Side-chain edits in a nanobody against a HIRAN domain-containing protein

The target is a HIRAN domain-containing protein from Atopobiaceae.

Target sequence, possibly one domain of the protein: MYSPTKLVDSFVISGLPYYDAPLIFDQLKLGSDLTIVPERDNPYDPEALALYSNNNKLGFIPKESNSLWSTLLFYGHQNIITCKITQLSDHHGHLLVKAGLYVIDAR

Starting nanobody, numbered sequentially along the chain rather than by an antibody scheme: QLQLVESGGGLVQAGGSMRLSCAASRNVPLYIAGWHRQAPGKQRELVAKIRDTTGDYADSVKGRFTISRDNTKNTVYLQMNSLKVEDTAVYYCAAVARDRWRLYWGQGTQVTVSS

Structure prediction before any mutation:
Amino acid sequence: MYSPTKLVDSFVISGLPYYDAPLIFDQLKLGSDLTIVPERDNPYDPEALALYSNNNKLGFIPKESNSLWSTLLFYGHQNIITCKITQLSDHHGHLLVKAGLYVIDAR
Amino acid sequence: QLQLVESGGGLVQAGGSMRLSCAASRNVPLYIAGWHRQAPGKQRELVAKIRDTTGDYADSVKGRFTISRDNTKNTVYLQMNSLKVEDTAVYYCAAVARDRWRLYWGQGTQVTVSS
């Protein structure tokens, strides 16, 4: 009955130090869900996909990886996609957050 | 070494107001900035943040606290109105500074709200 999810893509969140993550890094946890928010009016990338932890903007799915996911979200397929934190590191204030995109395996 | 210097804390009666300041010790622009607080026996919480000109707030302080910034002074402010005893805490400024694009913390300033 429960459809398992499969990891389809993994990436380092782009732009991390320019957004909210530095302020709340100690509250981020492995396996936490991230909300994907399309920014279709982004003048630099109309396929840009922002990532949020609650109300905190962390950054973006990398541009080289975002076209498939942006297309799926544009056509309303958000229900089959989850995004989760897969790695956290803080090396002397240099923050890294990796995330994975998982898709429901309905086969 | 860059330091963030908080000022403006102290004792205030419930219902009163207080303004905290957080300034960089050198002339270095600040980017994302925020105020955390930690009450005795509680975990530290982010109460306000500002990335551009618009602040965002924890539910517990929304409508009472206002974060703002003055980029000419590299200073971030927290205006606290309608203060409650529950707001008693050490308040810490945190900000990403342009020099190395890393997070810096202030040493904290005590705010005590008496009933």

All structures and binding outcomes here are computational estimates, and none has been measured.

Is G34→F, in the binder's CDR1 loop, likely to strengthen binding? Prediction: no, it probably weakens it greatly, so the starting design remains our baseline, the best design so far. Glycine only grazes the target's L23, and with phenylalanine the candidate cannot be placed reliably on the target. There may be no room here for a ring.

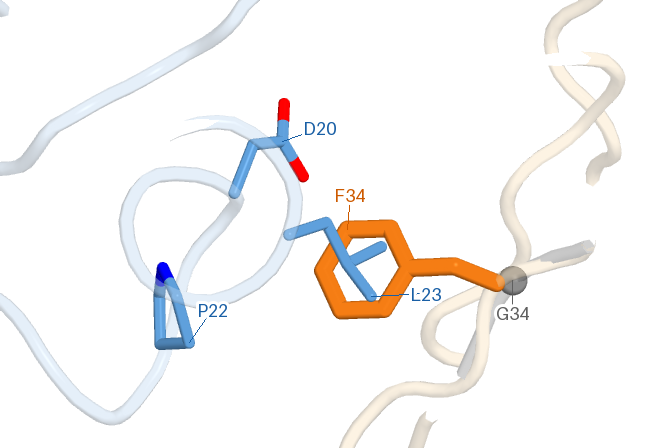
G34→F laid onto the baseline's pose, with the old residue gray, the new one orange and target D20, P22 and L23 blue. In every panel, a dashed line is a polar contact in that particular model; the discussion ignores those that don't recur across predictions.

True or false: W101→I, in CDR3, would cost the binder some of its binding. Prediction: false; binding is about the same, and the baseline stays. Tryptophan rests against the target's Y18, whereas isoleucine meets the neighboring P17, and binder R51 picks up a contact with target K57. One nonpolar contact seems to stand in for another.

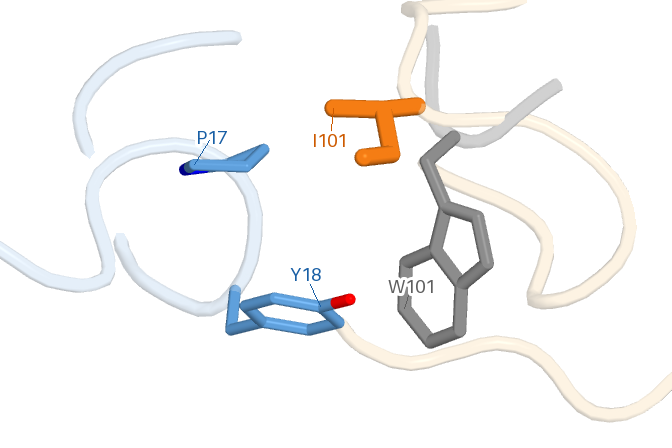
W101→I beside target P17 and Y18.

Does T54→V + W101→G, in CDR2 and CDR3, make this a weaker binder? Prediction: yes, weaker. In the baseline, binder T54 has no stable contact with the target, while W101 lies against target Y18. The candidate has no dependable bound structure. Losing the tryptophan ring is a plausible cause, but this pair alone cannot tell us which edit is responsible.

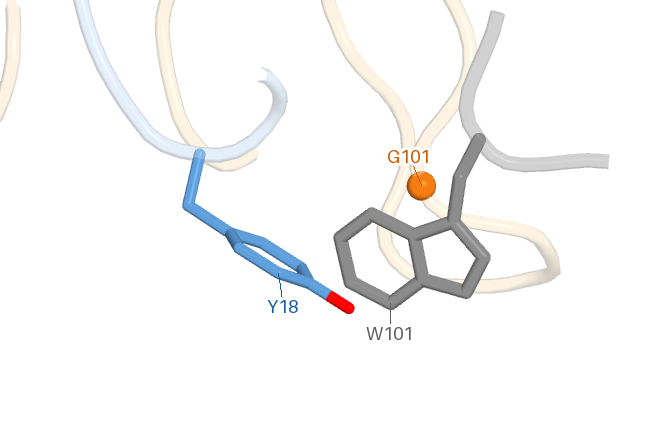
The W101→G edit of the pair, with target Y18.

Is the L103→F variant, edited in CDR3, a stronger binder? Prediction: no, it is a weaker one. Leucine sits against the target's P22, and with phenylalanine the binding arrangement becomes uncertain. Both side chains are hydrophobic, so the difficulty is probably the size or flat shape of the ring.

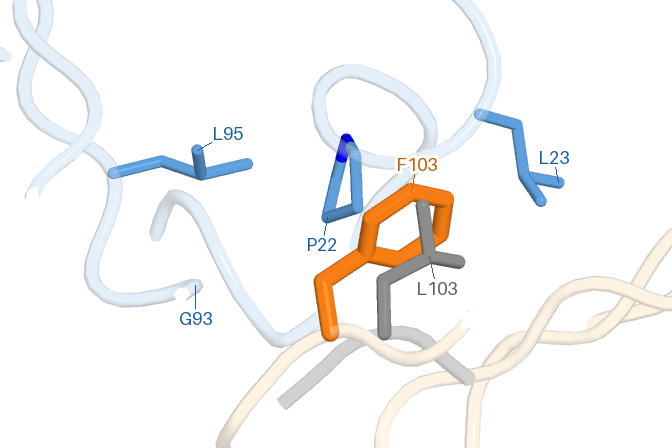
L103→F among target P22, L23, G93 and L95.

How does K49→L, in CDR2, fare against the target compared with the baseline? Prediction: it fares far worse. Lysine lies against the target's D20, forms a salt bridge with it, and hydrogen-bonds to target N56 and the backbone of N55. Leucine's side chain can supply neither the charge nor the hydrogen bonds, which likely explains why no convincing complex emerges.

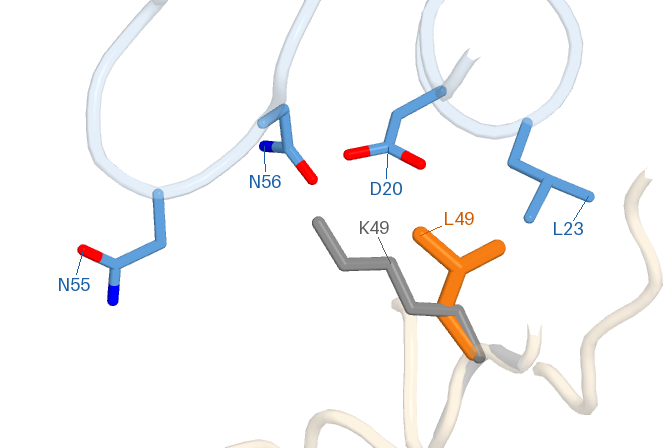
K49→L laid onto the baseline's pose, with target D20, L23, N55 and N56.

Might W101→G on its own make this a weaker binder? Prediction: yes, a weaker binder. Glycine removes the side chain that meets target Y18, and the model again cannot settle on a placement. This edit is therefore enough to do harm without T54→V, suggesting that position 101 needs some nonpolar bulk.

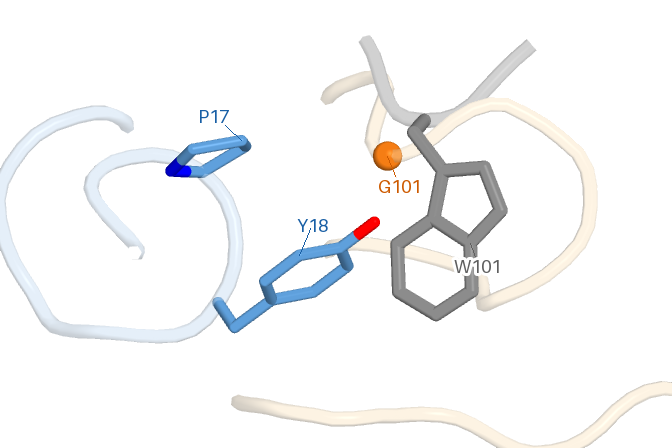
W101→G alone, near target P17 and Y18.

Is G34→W likely to strengthen binding? Prediction: no, it probably weakens it severely. The largest side chain replaces a glycine that just brushes target L23, and no trustworthy complex results. A light contact need not mean that there is a cavity waiting to be filled.

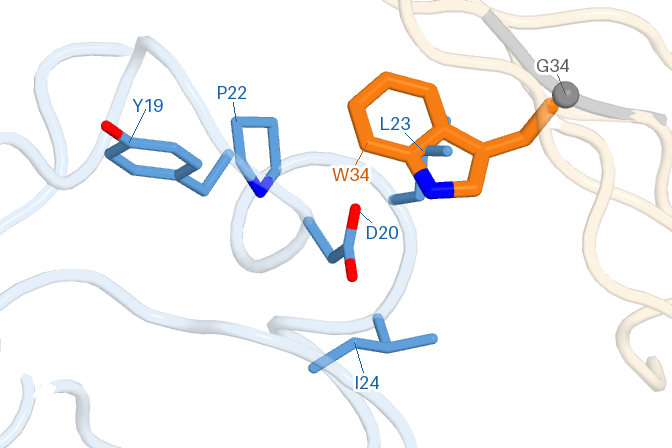
G34→W overlaid on the baseline's pose, with target Y19, D20, P22, L23 and I24.

True or false: W101→L would cost the binder some of its binding. Prediction: false; it gains binding, and this candidate becomes the baseline. Leucine keeps the contact that tryptophan makes with target Y18 and also reaches P17. Isoleucine, of the same size, meets only P17, so leucine's branching seems better suited to spanning the adjacent proline and tyrosine rings.

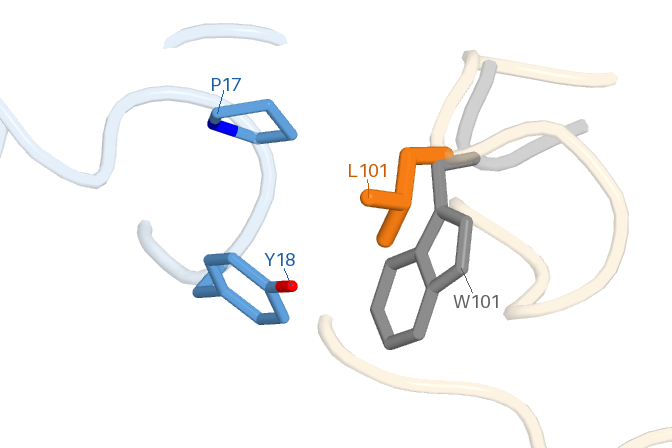
W101→L beside target P17 and Y18.

Does G34→Y make the new baseline a weaker binder? Prediction: yes, much weaker. Glycine's glancing contact with target L23 gives way to a complex that cannot be modelled with confidence. A hydroxyl on the ring apparently does nothing to relieve the suspected crowding.

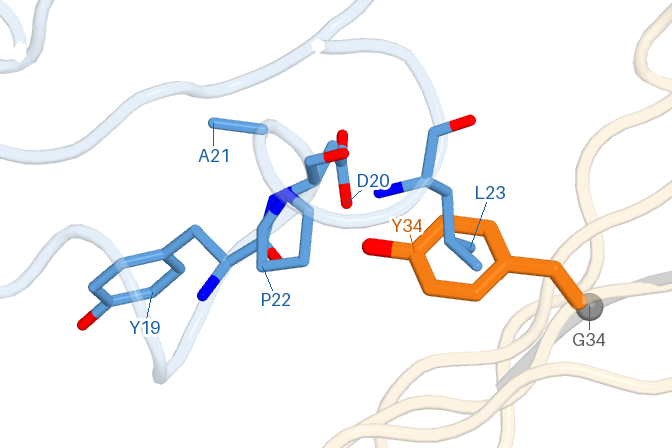
G34→Y overlaid on the baseline's pose, with target Y19, D20, A21, P22 and L23.

Is the Y31→I + I32→L variant, with both edits in CDR1, a stronger binder? Prediction: no, it is weaker. Position 31 touches target Y18 with either side chain. Position 32 keeps target L23 but trades Y19 for D20, and binder R51 gains a hydrogen bond to the backbone of target Y18. These contacts offer no clear explanation, and the pair does not separate the edits.

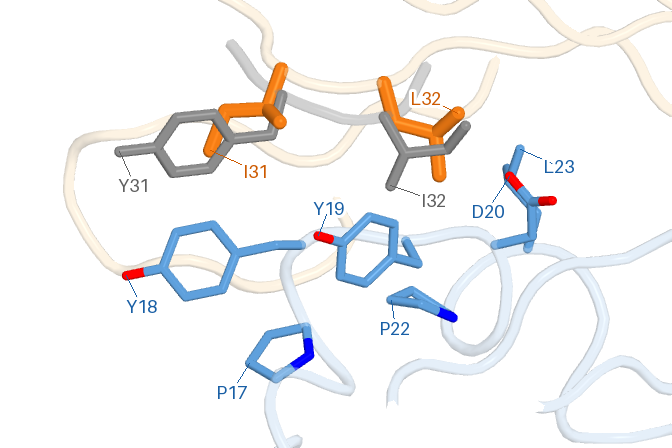
Y31→I + I32→L with target P17, Y18, Y19, D20, P22 and L23.

How does V96→M, in CDR3, compare with the baseline? Prediction: it fares worse. Valine rests on target P22, and methionine keeps that contact while extending to P17. The contacts alone do not explain the loss, though a long, flexible side chain may cost more to hold in place than a compact one.

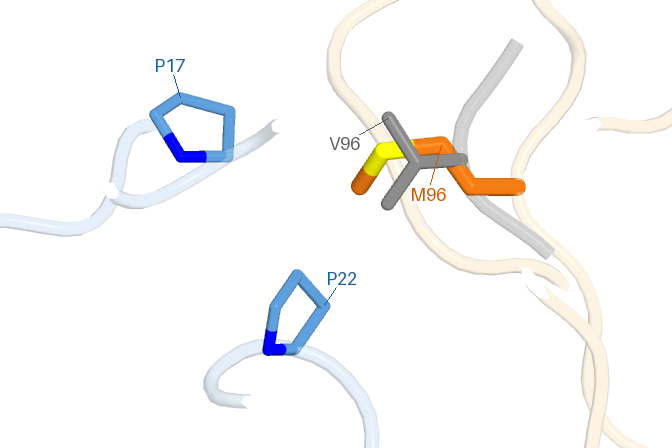
V96→M beside target P17 and P22.

Can you tell whether G34→M makes this a weaker binder? Prediction: yes, far weaker. Where glycine skims target L23, methionine leaves the binder without a reliable placement. A flexible chain does as poorly as the aromatic rings, which points to bulk itself as the problem.

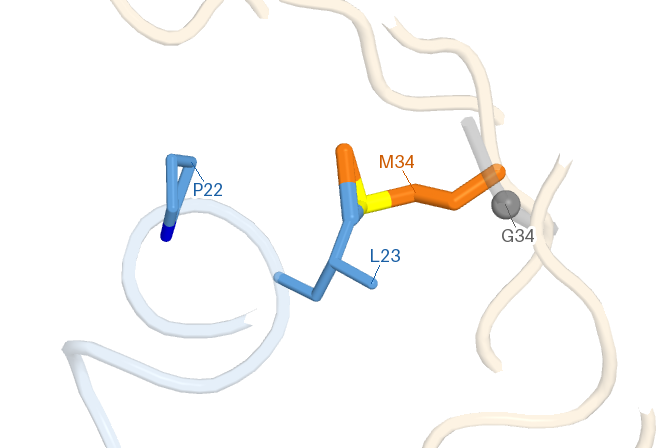
G34→M near target P22 and L23.

Is R51→W, in CDR2, likely to strengthen binding? Prediction: no, it probably weakens it greatly. Arginine lies against target Y19 and K57 and forms a salt bridge with D20, while tryptophan has only a hydrogen bond to the backbone of target Y18. Elsewhere, binder R102 gains contacts with target H92 and H94, and binder L103 a backbone hydrogen bond with target G93. These apparently cannot make up for arginine's charge pairing and packing.

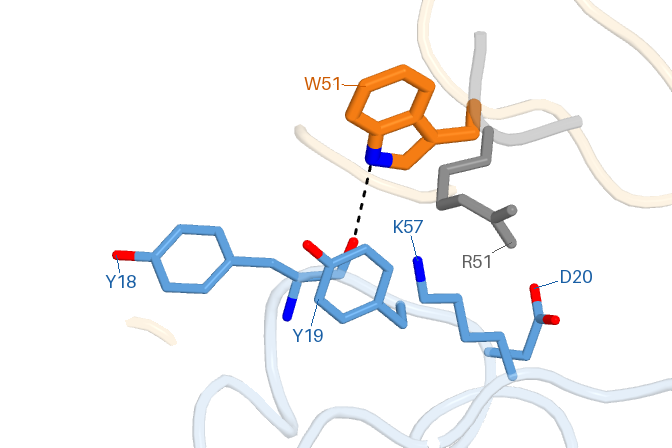
R51→W with target Y18, Y19, D20 and K57.

True or false: I32→L alone would cost the binder some of its binding. Prediction: true, some binding is lost. Isoleucine touches target Y19 and L23, whereas leucine retains only L23, which binder L103 now also meets. Branching close to the backbone may fit this spot better. The edit could account for the earlier loss with Y31→I + I32→L, though the effect of Y31→I remains unknown.

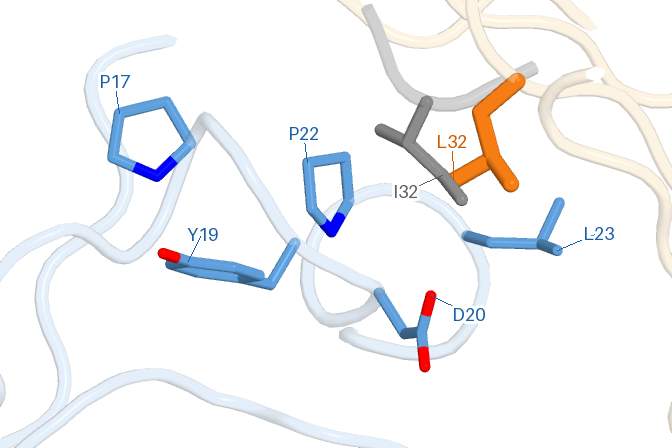
I32→L among target P17, Y19, D20, P22 and L23.

Does L103→W make this a weaker binder? Prediction: yes, much weaker. Leucine's contact with target P22 gives way to an uncertain complex. Tryphopan is a larger setback than phenylalanine is against its own baseline, consistent with a site that has limited room.

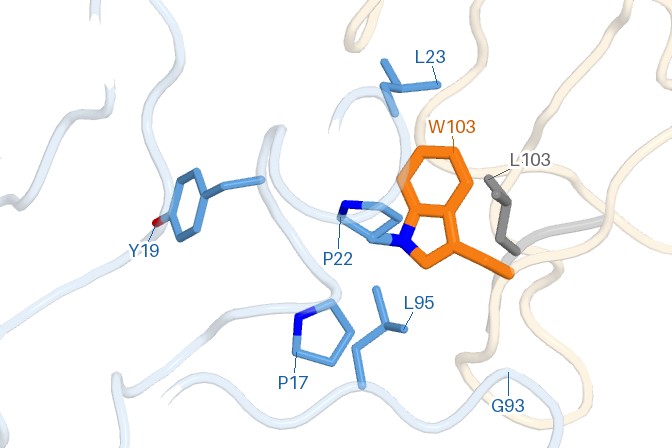
L103→W with target P17, Y19, P22, L23, G93 and L95.

Is the A94→G variant, edited at the base of CDR3, a stronger binder? Prediction: yes, far stronger, and the edit joins W101→L in the baseline. Alanine and glycine both only graze target L23, so the changes lie elsewhere. Binder I32 trades target Y19 for P22, binder K49 gains packing against target L23 and I24, and the binder's framework H36 loses its packing against L23. Removing a methyl group may give the space or backbone freedom for the target helix to settle differently.

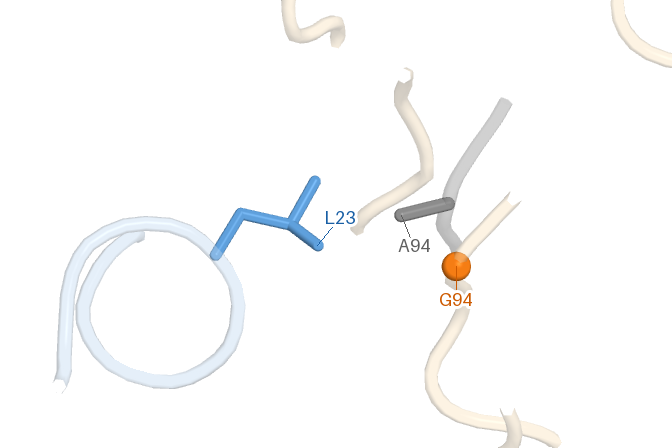
A94→G beside target L23.

How does R51→Y fare compared with this new baseline? Prediction: it fares far worse. Arginine rests on target Y19 and pairs with D20, and the tyrosine candidate finds no convincing placement. As with tryptophan, a neutral ring seems a poor substitute for a positive charge beside this aspartate.

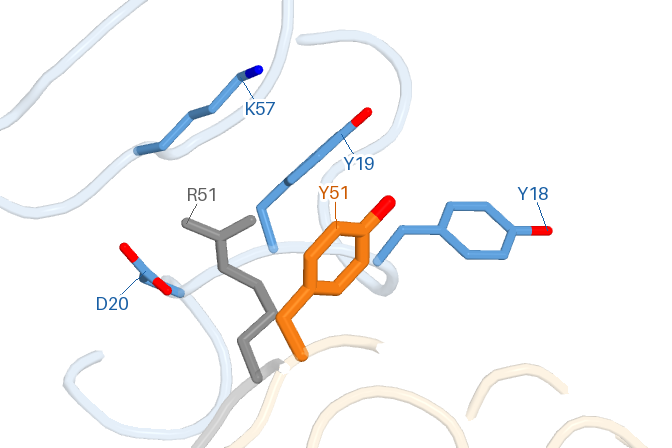
R51→Y with target Y18, Y19, D20 and K57.

Would you expect Y31→I + R100→D, in CDR1 and CDR3, to make this a weaker binder? Prediction: not weaker; stronger, in fact, and both edits enter the baseline. Isoleucine meets target Y18 as tyrosine does, and position 100 only brushes target H94 with either charge. Binder R102 gains packing against target H92, while binder K49 loses target I24. The charge reversal might help position CDR3, but neither edit is tested alone, so neither can take the credit.

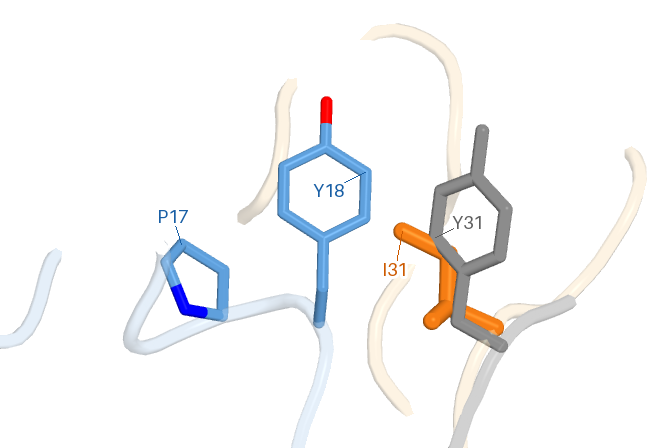
The Y31→I edit of the pair, with target P17 and Y18.

Is I32→R + R102→L, in CDR1 and CDR3, likely to strengthen binding? Prediction: no, it probably weakens it greatly. Isoleucine lies against target D20, P22 and L23; arginine instead meets Y19 and forms a salt bridge with D20, while binder R51 loses its own. Leucine at 102 keeps target G93 and H94 but gives up the packing and hydrogen bond with H92. Binder K49 and L103 also lose their packing against target L23 and G93, respectively. The new arginine may compete for an aspartate that already has partners, though either edit could cause the loss.

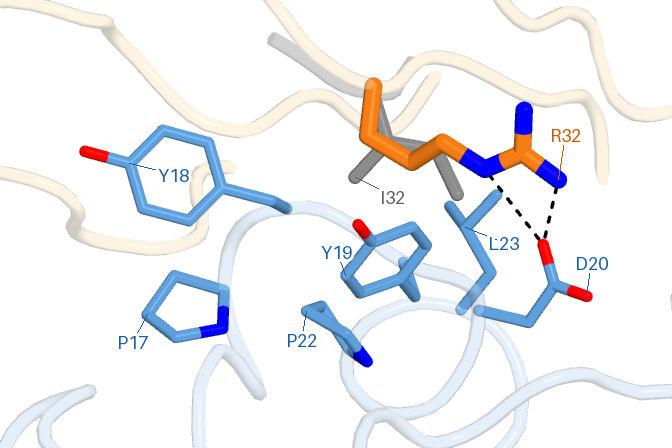
The I32→R edit of the pair, with target P17, Y18, Y19, D20, P22 and L23.

The highest-ranked design in the series carries Y31→I + A94→G + R100→D + W101→L. Its interface is modelled with confidence, and it is predicted to bind far better than the starting design.

Its sequence: QLQLVESGGGLVQAGGSMRLSCAASRNVPLIIAGWHRQAPGKQRELVAKIRDTTGDYADSVKGRFTISRDNTKNTVYLQMNSLKVEDTAVYYCGAVARDDLRLYWGQGTQVTVSS

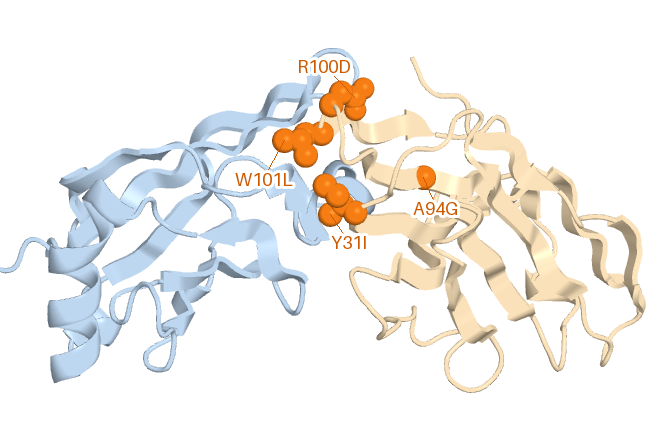
The whole final complex, with the target pale blue, the binder pale orange and the side chains that differ from the start as orange spheres.

So what does this target want from a binder? The predictions favor positive side chains at binder positions 49 and 51, where lysine and arginine both pair with target D20 and the lysine also hydrogen-bonds to target N56. Around them, they favor modest, branched hydrophobic side chains matched to the target's helix: binder I32 against P22 and L23, V96 and L103 against P22, and L101 across P17 and Y18.

In the favored model, binder H36 hydrogen-bonds to the backbone of target L23, and binder W105 rests against that leucine. Binder R102 and L103 hold the target's loop through hydrogen bonds to the backbone of H92 and G93. Glycine is preferred at binder positions 34 and 94, both close to target L23, while binder I31 and D100 are supported only as a pair.

The predictions argue against bulk at binder position 34, aromatic rings at 51 or 103, leucine at 32 or 49, methionine at 96, and removing the side chain at 101. Overall, they favor keeping the charged partners of target D20 and fitting compact side chains around the helix, with room left for its L23.